Engineer: The surface this nanobody covers is a helix with neighbouring strands and loops, on a DUF5611 family protein from Methanomicrobiales.

The target sequence is: MEEFEVKRGSTKDLASRIPIELSRHFGCEPEPAGGGFAIAYGAIRRLIATPGPEGKTLRVEIETDPSVDDDAVILDTIRKRNAFLEGATGFSSKERVKRSKKKAGA

The starting binder is: QVQLVESGGGLVQPGGSLRLSCAASRSKYTFNYAGWYRQAPGKERESVASHGLGNITNYADSVKGRFTISRDNAKNTVYLQMNSLKPEDTAVYYCTTRNFLINVESWGQGTQVTVSS

How do they meet?

Analyst: Everything said here about structures and binding outcomes comes from computation, not measurement. Numbering runs sequentially along each chain, without an antibody scheme. In the binder's CDR1 loop, T30 touches target P66. In CDR2, L53 and G54 meet the helix around target D71. In CDR3, residues F100 to N103 reach from target R81, farther along that helix, to target I62, T64 and E2 on the strands.

Engineer: Each trial is compared with the parent, the best design so far. Binder G52, in CDR2, has no lasting target contact. Would you expect G52K to destabilise the complex?

Analyst: No, the complex is likely stabilised, and K52 is carried forward. The lysine makes no lasting contact either, though binder L101 now reaches target T64. The benefit may be indirect, perhaps through a less flexible loop.

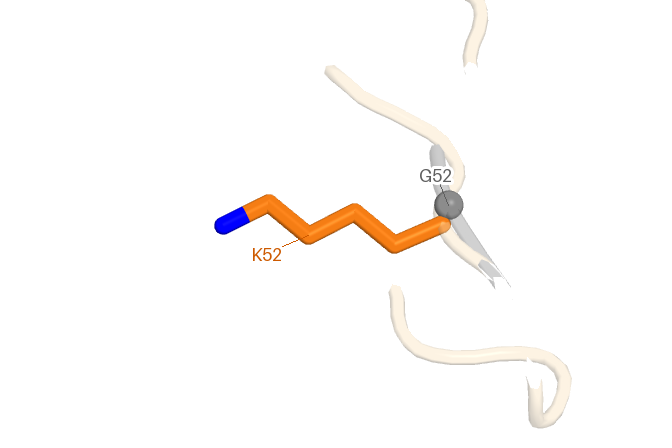
G52K is shown with no target residue near enough to draw; close-ups use gray for the old side chain, orange for the new and blue for the target. In every panel, a dashed line is a polar contact in that particular model; only those that persist from model to model count as bonds in the text.

Engineer: Binder N32, in CDR1, grazes target I74 and I78, while binder N103 hydrogen-bonds to target E2. Can a variant with N32L and N103T out-bind the parent?

Analyst: No, it is predicted to fall far short, with no reliable placement on the target. Threonine may be too short to reach E2, but either mutation could be responsible.

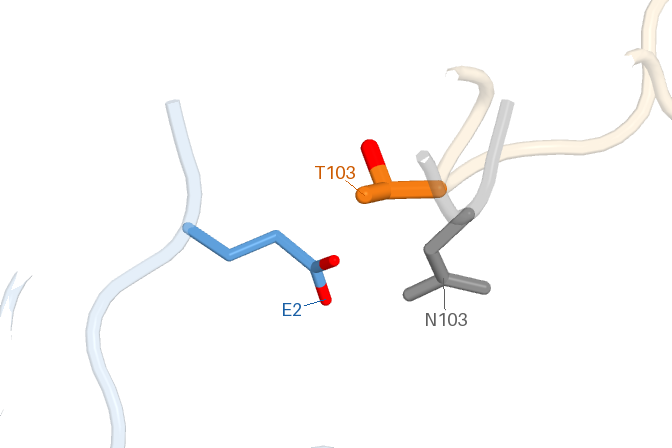
N103T is overlaid on the parent's pose beside target E2.

Engineer: Would N32G alone, removing the side chain near target I74 and I78, tighten or loosen the grip?

Analyst: Neither, likely, so the parent stays. G32 has no lasting contact. Binder F100 gains contact with target I78, while binder T30 and N103 lose their packing against target P66 and E2. The asparagine side chain seems dispensable.

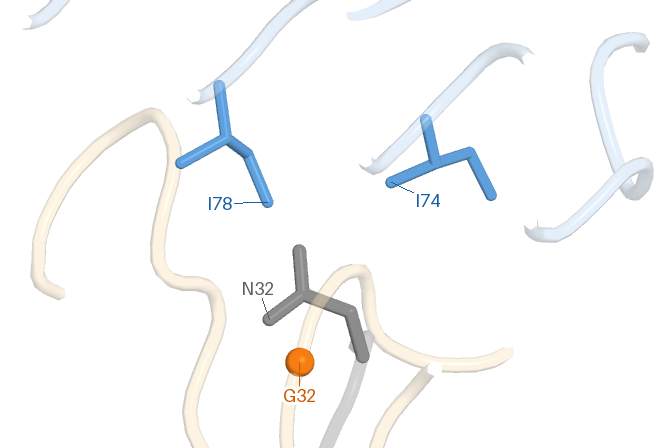
N32G is shown with target I74 and I78.

Engineer: Binder L53 rests against D71, I74 and L75 on the target helix. Does L53F make this a weaker binder?

Analyst: Yes, much weaker in the prediction, which finds no dependable binding arrangement. Phenylalanine is hydrophobic too, so the trouble is probably fitting a large, flat ring into a space that suits leucine.

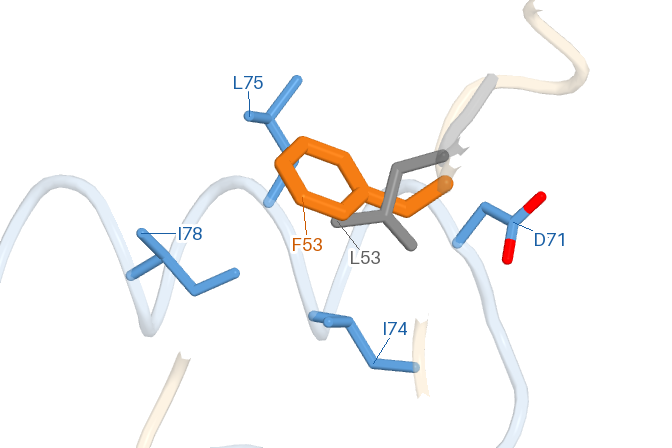
L53F is shown with target D71, I74, L75 and I78.

Engineer: Binder L101 nestles among target A43, I44, T64, T77 and I78, and its backbone hydrogen-bonds to target R81. Would L101G give a stronger or a weaker candidate?

Analyst: A far weaker one, the prediction suggests, and its position on the target becomes uncertain. Glycine presumably leaves this largely nonpolar pocket empty and makes CDR3 floppier.

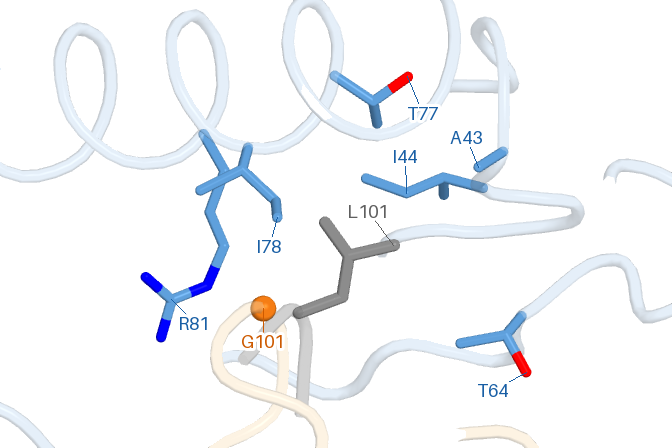
L101G is overlaid on the parent's pose among target A43, I44, T64, T77, I78 and R81.

Engineer: Binder K28, in CDR1, only brushes target P66. Would you expect K28L to destabilise the complex?

Analyst: Yes, the complex is likely destabilised, and no clear binding mode emerges. So light a contact does not explain the loss.

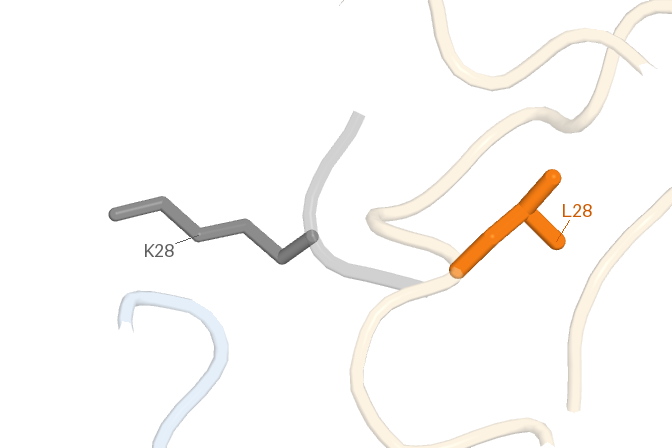
K28L is overlaid on the parent's pose, with no target residue near enough to draw.

Engineer: Binder G54 makes a backbone hydrogen bond to target D71. Can the G54L variant out-bind the parent?

Analyst: Yes, it can, by a wide predicted margin, and L54 joins K52 in the parent. Leucine keeps the hydrogen bond and also lies against D71, while binder F100 gains contact with target I78. The added side chain probably covers helix surface that glycine leaves open.

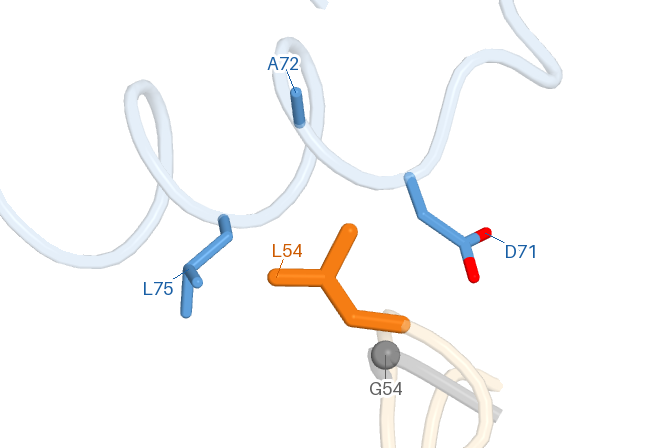
G54L is shown with target D71, A72 and L75.

Engineer: In this parent, binder T30 lightly touches target T64 and P66. Would T30R tighten or loosen the grip?

Analyst: Neither, likely, and T30 stays. Arginine lies more fully against P66, but that may only offset the cost of ordering a long, flexible side chain.

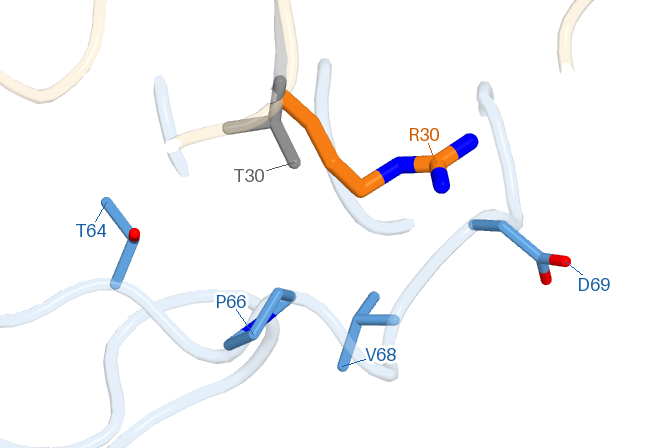
T30R is shown with target T64, P66, V68 and D69.

Engineer: Binder N103 sits against target E2 and hydrogen-bonds to it. Does N103R make this a weaker binder?

Analyst: Yes, it is predicted to be far weaker. Yet arginine forms a salt bridge with E2 and a hydrogen bond to target S100. Binder F100 loses target I78 and gains a backbone bond to target R81, and binder I102 reaches target T64. These contacts do not readily explain the drop, though accommodating arginine may strain CDR3.

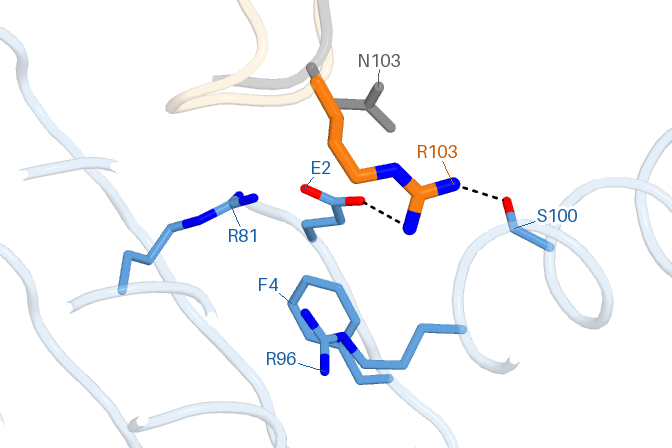
N103R is shown with target E2, F4, R81, R96 and S100.

Engineer: Binder N32 skims target I74 and I78, and binder L53 covers target D71, I74 and L75. Would N32L with L53I give a stronger or a weaker candidate?

Analyst: Much weaker, it seems from the prediction, with no trustworthy pose. Isoleucine branches closer to the backbone and may fit the helix poorly, but its effect cannot be separated from that of N32L.

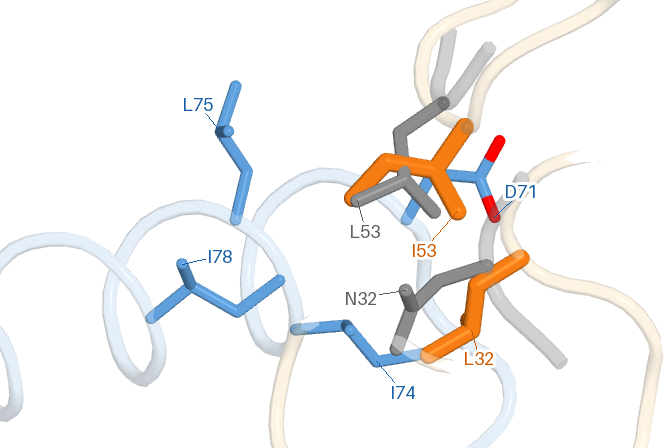
L53I and N32L are overlaid on the parent's pose beside target D71, I74, L75 and I78.

Engineer: Binder L101 occupies the pocket around target I44 and I78, and binder I102 touches target I62. Would you expect L101I with I102T to destabilise the complex?

Analyst: No, the complex is likely stabilised, and both mutations enter the parent. I101 trades target A43 for I62 and keeps the other pocket contacts, while T102 still touches I62. Binder K28 and T30 settle against target P66 and I74, and the binder's framework R71 forms a salt bridge with target D71. The whole binder may seat better, though neither mutation can be credited alone.

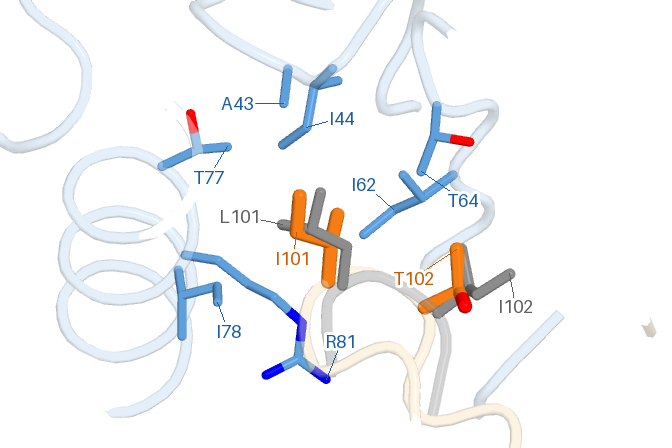
L101I and I102T are shown with target A43, I44, I62, T64, T77, I78 and R81.

Engineer: Binder F100 leans on target I78, and binder I101 fills the adjoining pocket. Can a variant with F100D and I101T out-bind the parent?

Analyst: No, its computed binding falls far short, and it has no convincing placement. Both mutations bring polar groups to a greasy surface, where shedding water is probably costly. Their separate shares are unknown.

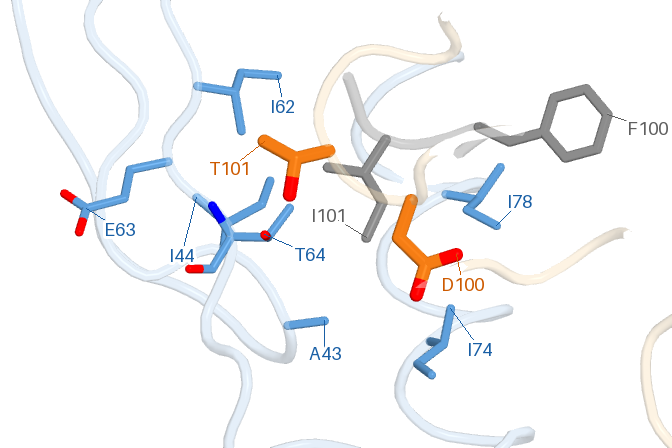
F100D and I101T are overlaid on the parent's pose near target residues including I44, I62, T64 and I78.

Engineer: Binder N32 still just grazes target I74 and I78. Would N32H tighten or loosen the grip?

Analyst: Neither, likely, so N32 stays. Histidine rests on I74 and binder L54 reaches target L75, but binder T30 loses I74. The gains and the loss may cancel.

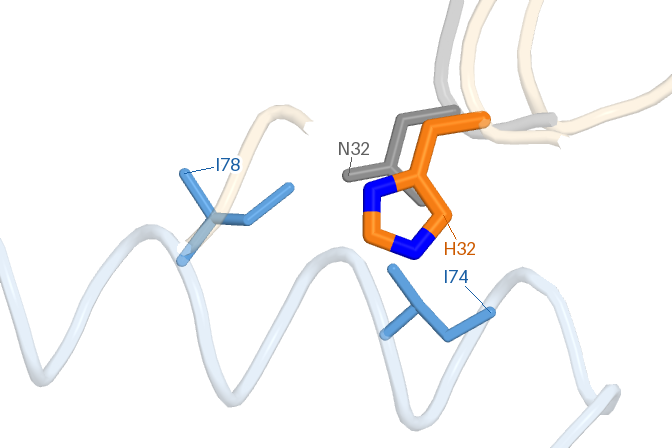
N32H is shown with target I74 and I78.

Engineer: Binder L54 now touches target D71 and A72, with its backbone bonded to D71. Does L54I make this a weaker binder?

Analyst: Yes, far weaker as modelled. The backbone bond survives, but isoleucine contacts target D69, D71 and I74 and leaves A72. Branching next to the backbone may force a less favorable seating, so hydrophobic bulk alone seems insufficient here.

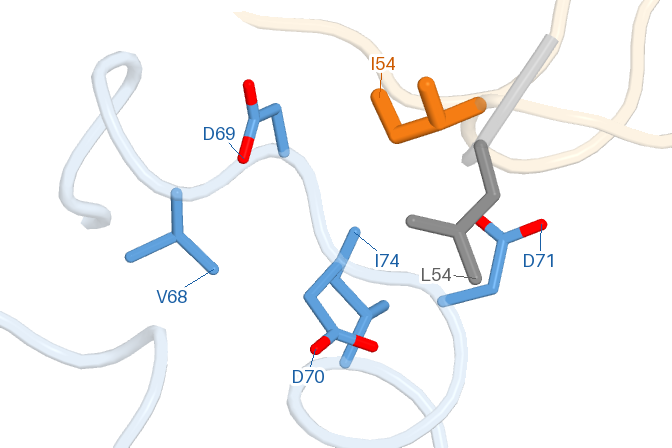
L54I is shown with the parent overlaid on the variant's pose, beside target V68, D69, D70, D71 and I74.

Engineer: Binder T102 lies against target I62. Would T102Y give a stronger or a weaker candidate?

Analyst: A much weaker one, by prediction. Tyrosine keeps I62 and adds target T64, while binder K28 loses target P66. Since isoleucine and threonine are both accommodated here, the ring may simply be too bulky.

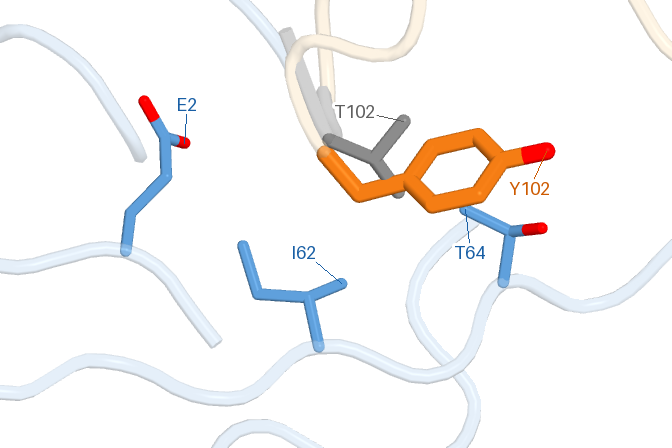
T102Y is shown with target E2, I62 and T64.

Engineer: Binder L53 still covers target D71, I74 and L75. Would you expect L53N to destabilise the complex?

Analyst: Yes, the complex is likely destabilised severely, and its geometry is left uncertain. Asparagine is close to leucine in size, but its polar amide is probably a poor partner for I74 and L75.

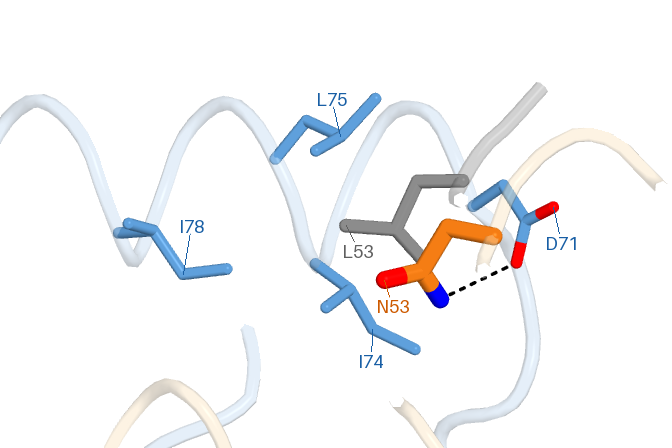
L53N is shown with target D71, I74, L75 and I78.

Engineer: Binder I101 contacts target I44, I62, T64, T77 and I78, with a backbone bond to target R81. Can the I101G variant out-bind the parent?

Analyst: No, it is expected to fall far short, with no well-defined pose. As with L101G, a backbone capable of hydrogen bonding apparently cannot make up for an empty pocket.

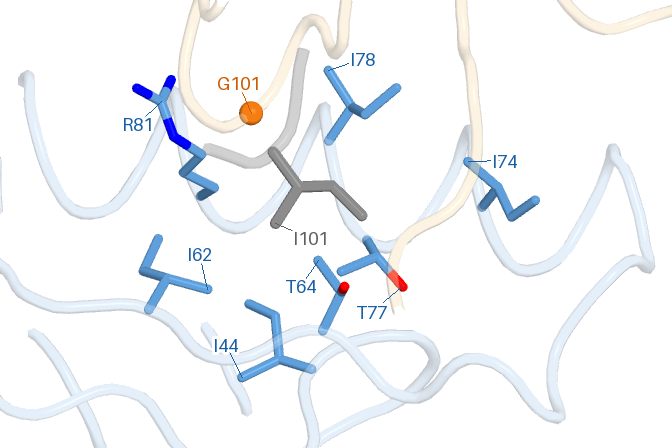
I101G is overlaid on the parent's pose among target I44, I62, T64, I74, T77, I78 and R81.

Engineer: Binder N32 sits at the fringe of target I74 and I78. Would N32D tighten or loosen the grip?

Analyst: Loosen it greatly, according to the prediction. Aspartate makes the same faint contacts, but the salt bridge from binder R71 to target D71 disappears. Since glycine and histidine are tolerated, the likely problem is negative charge beside nonpolar residues on a helix that begins with acidic ones.

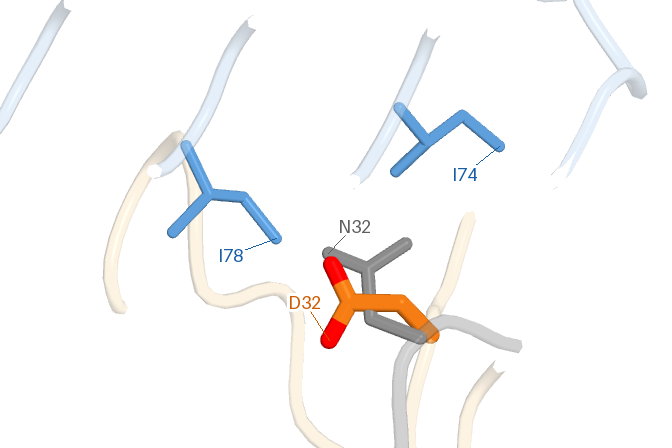
N32D is shown with target I74 and I78.

Engineer: Which design comes out best overall?

Analyst: The one carrying G52K, G54L, L101I and I102T. It is predicted to bind far better than the start, with a confidently modelled interface.

Its sequence is: QVQLVESGGGLVQPGGSLRLSCAASRSKYTFNYAGWYRQAPGKERESVASHKLLNITNYADSVKGRFTISRDNAKNTVYLQMNSLKPEDTAVYYCTTRNFITNVESWGQGTQVTVSS

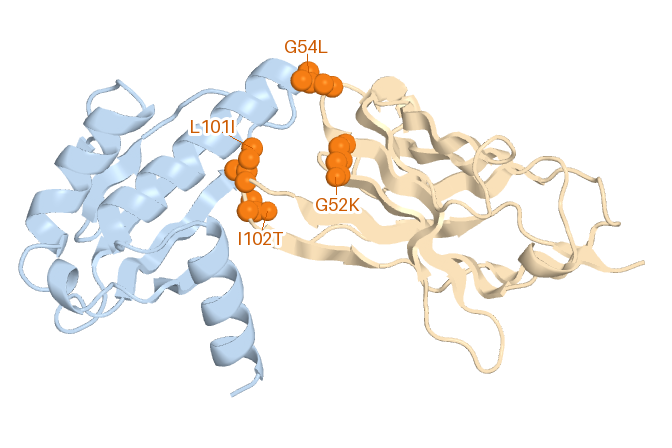
The final complex is shown with the target pale blue, the binder pale orange and the side chains that differ from the start as orange spheres.

Engineer: What does this target want from a binder?

Analyst: The predictions favor aliphatic side chains of the right shape. Binder position 101 needs isoleucine or leucine in the pocket around target I44, T64, T77 and I78, with its backbone bonded to target R81. Leucines at binder positions 53 and 54 suit the helix from target D71 to L75.

Around that core, they favor keeping binder F100 against target I78, a modest side chain such as binder T102 against target I62, and binder N103 bonded to target E2. Lysine is preferred at binder positions 28 and 52 for less clear reasons, and binder R71 pairs with target D71.

On the binder, they argue against glycine at 101, aromatic rings at 53 or 102, asparagine at 53, isoleucine at 54, negative charge at 32 and arginine at 103, even where the mutation adds contacts.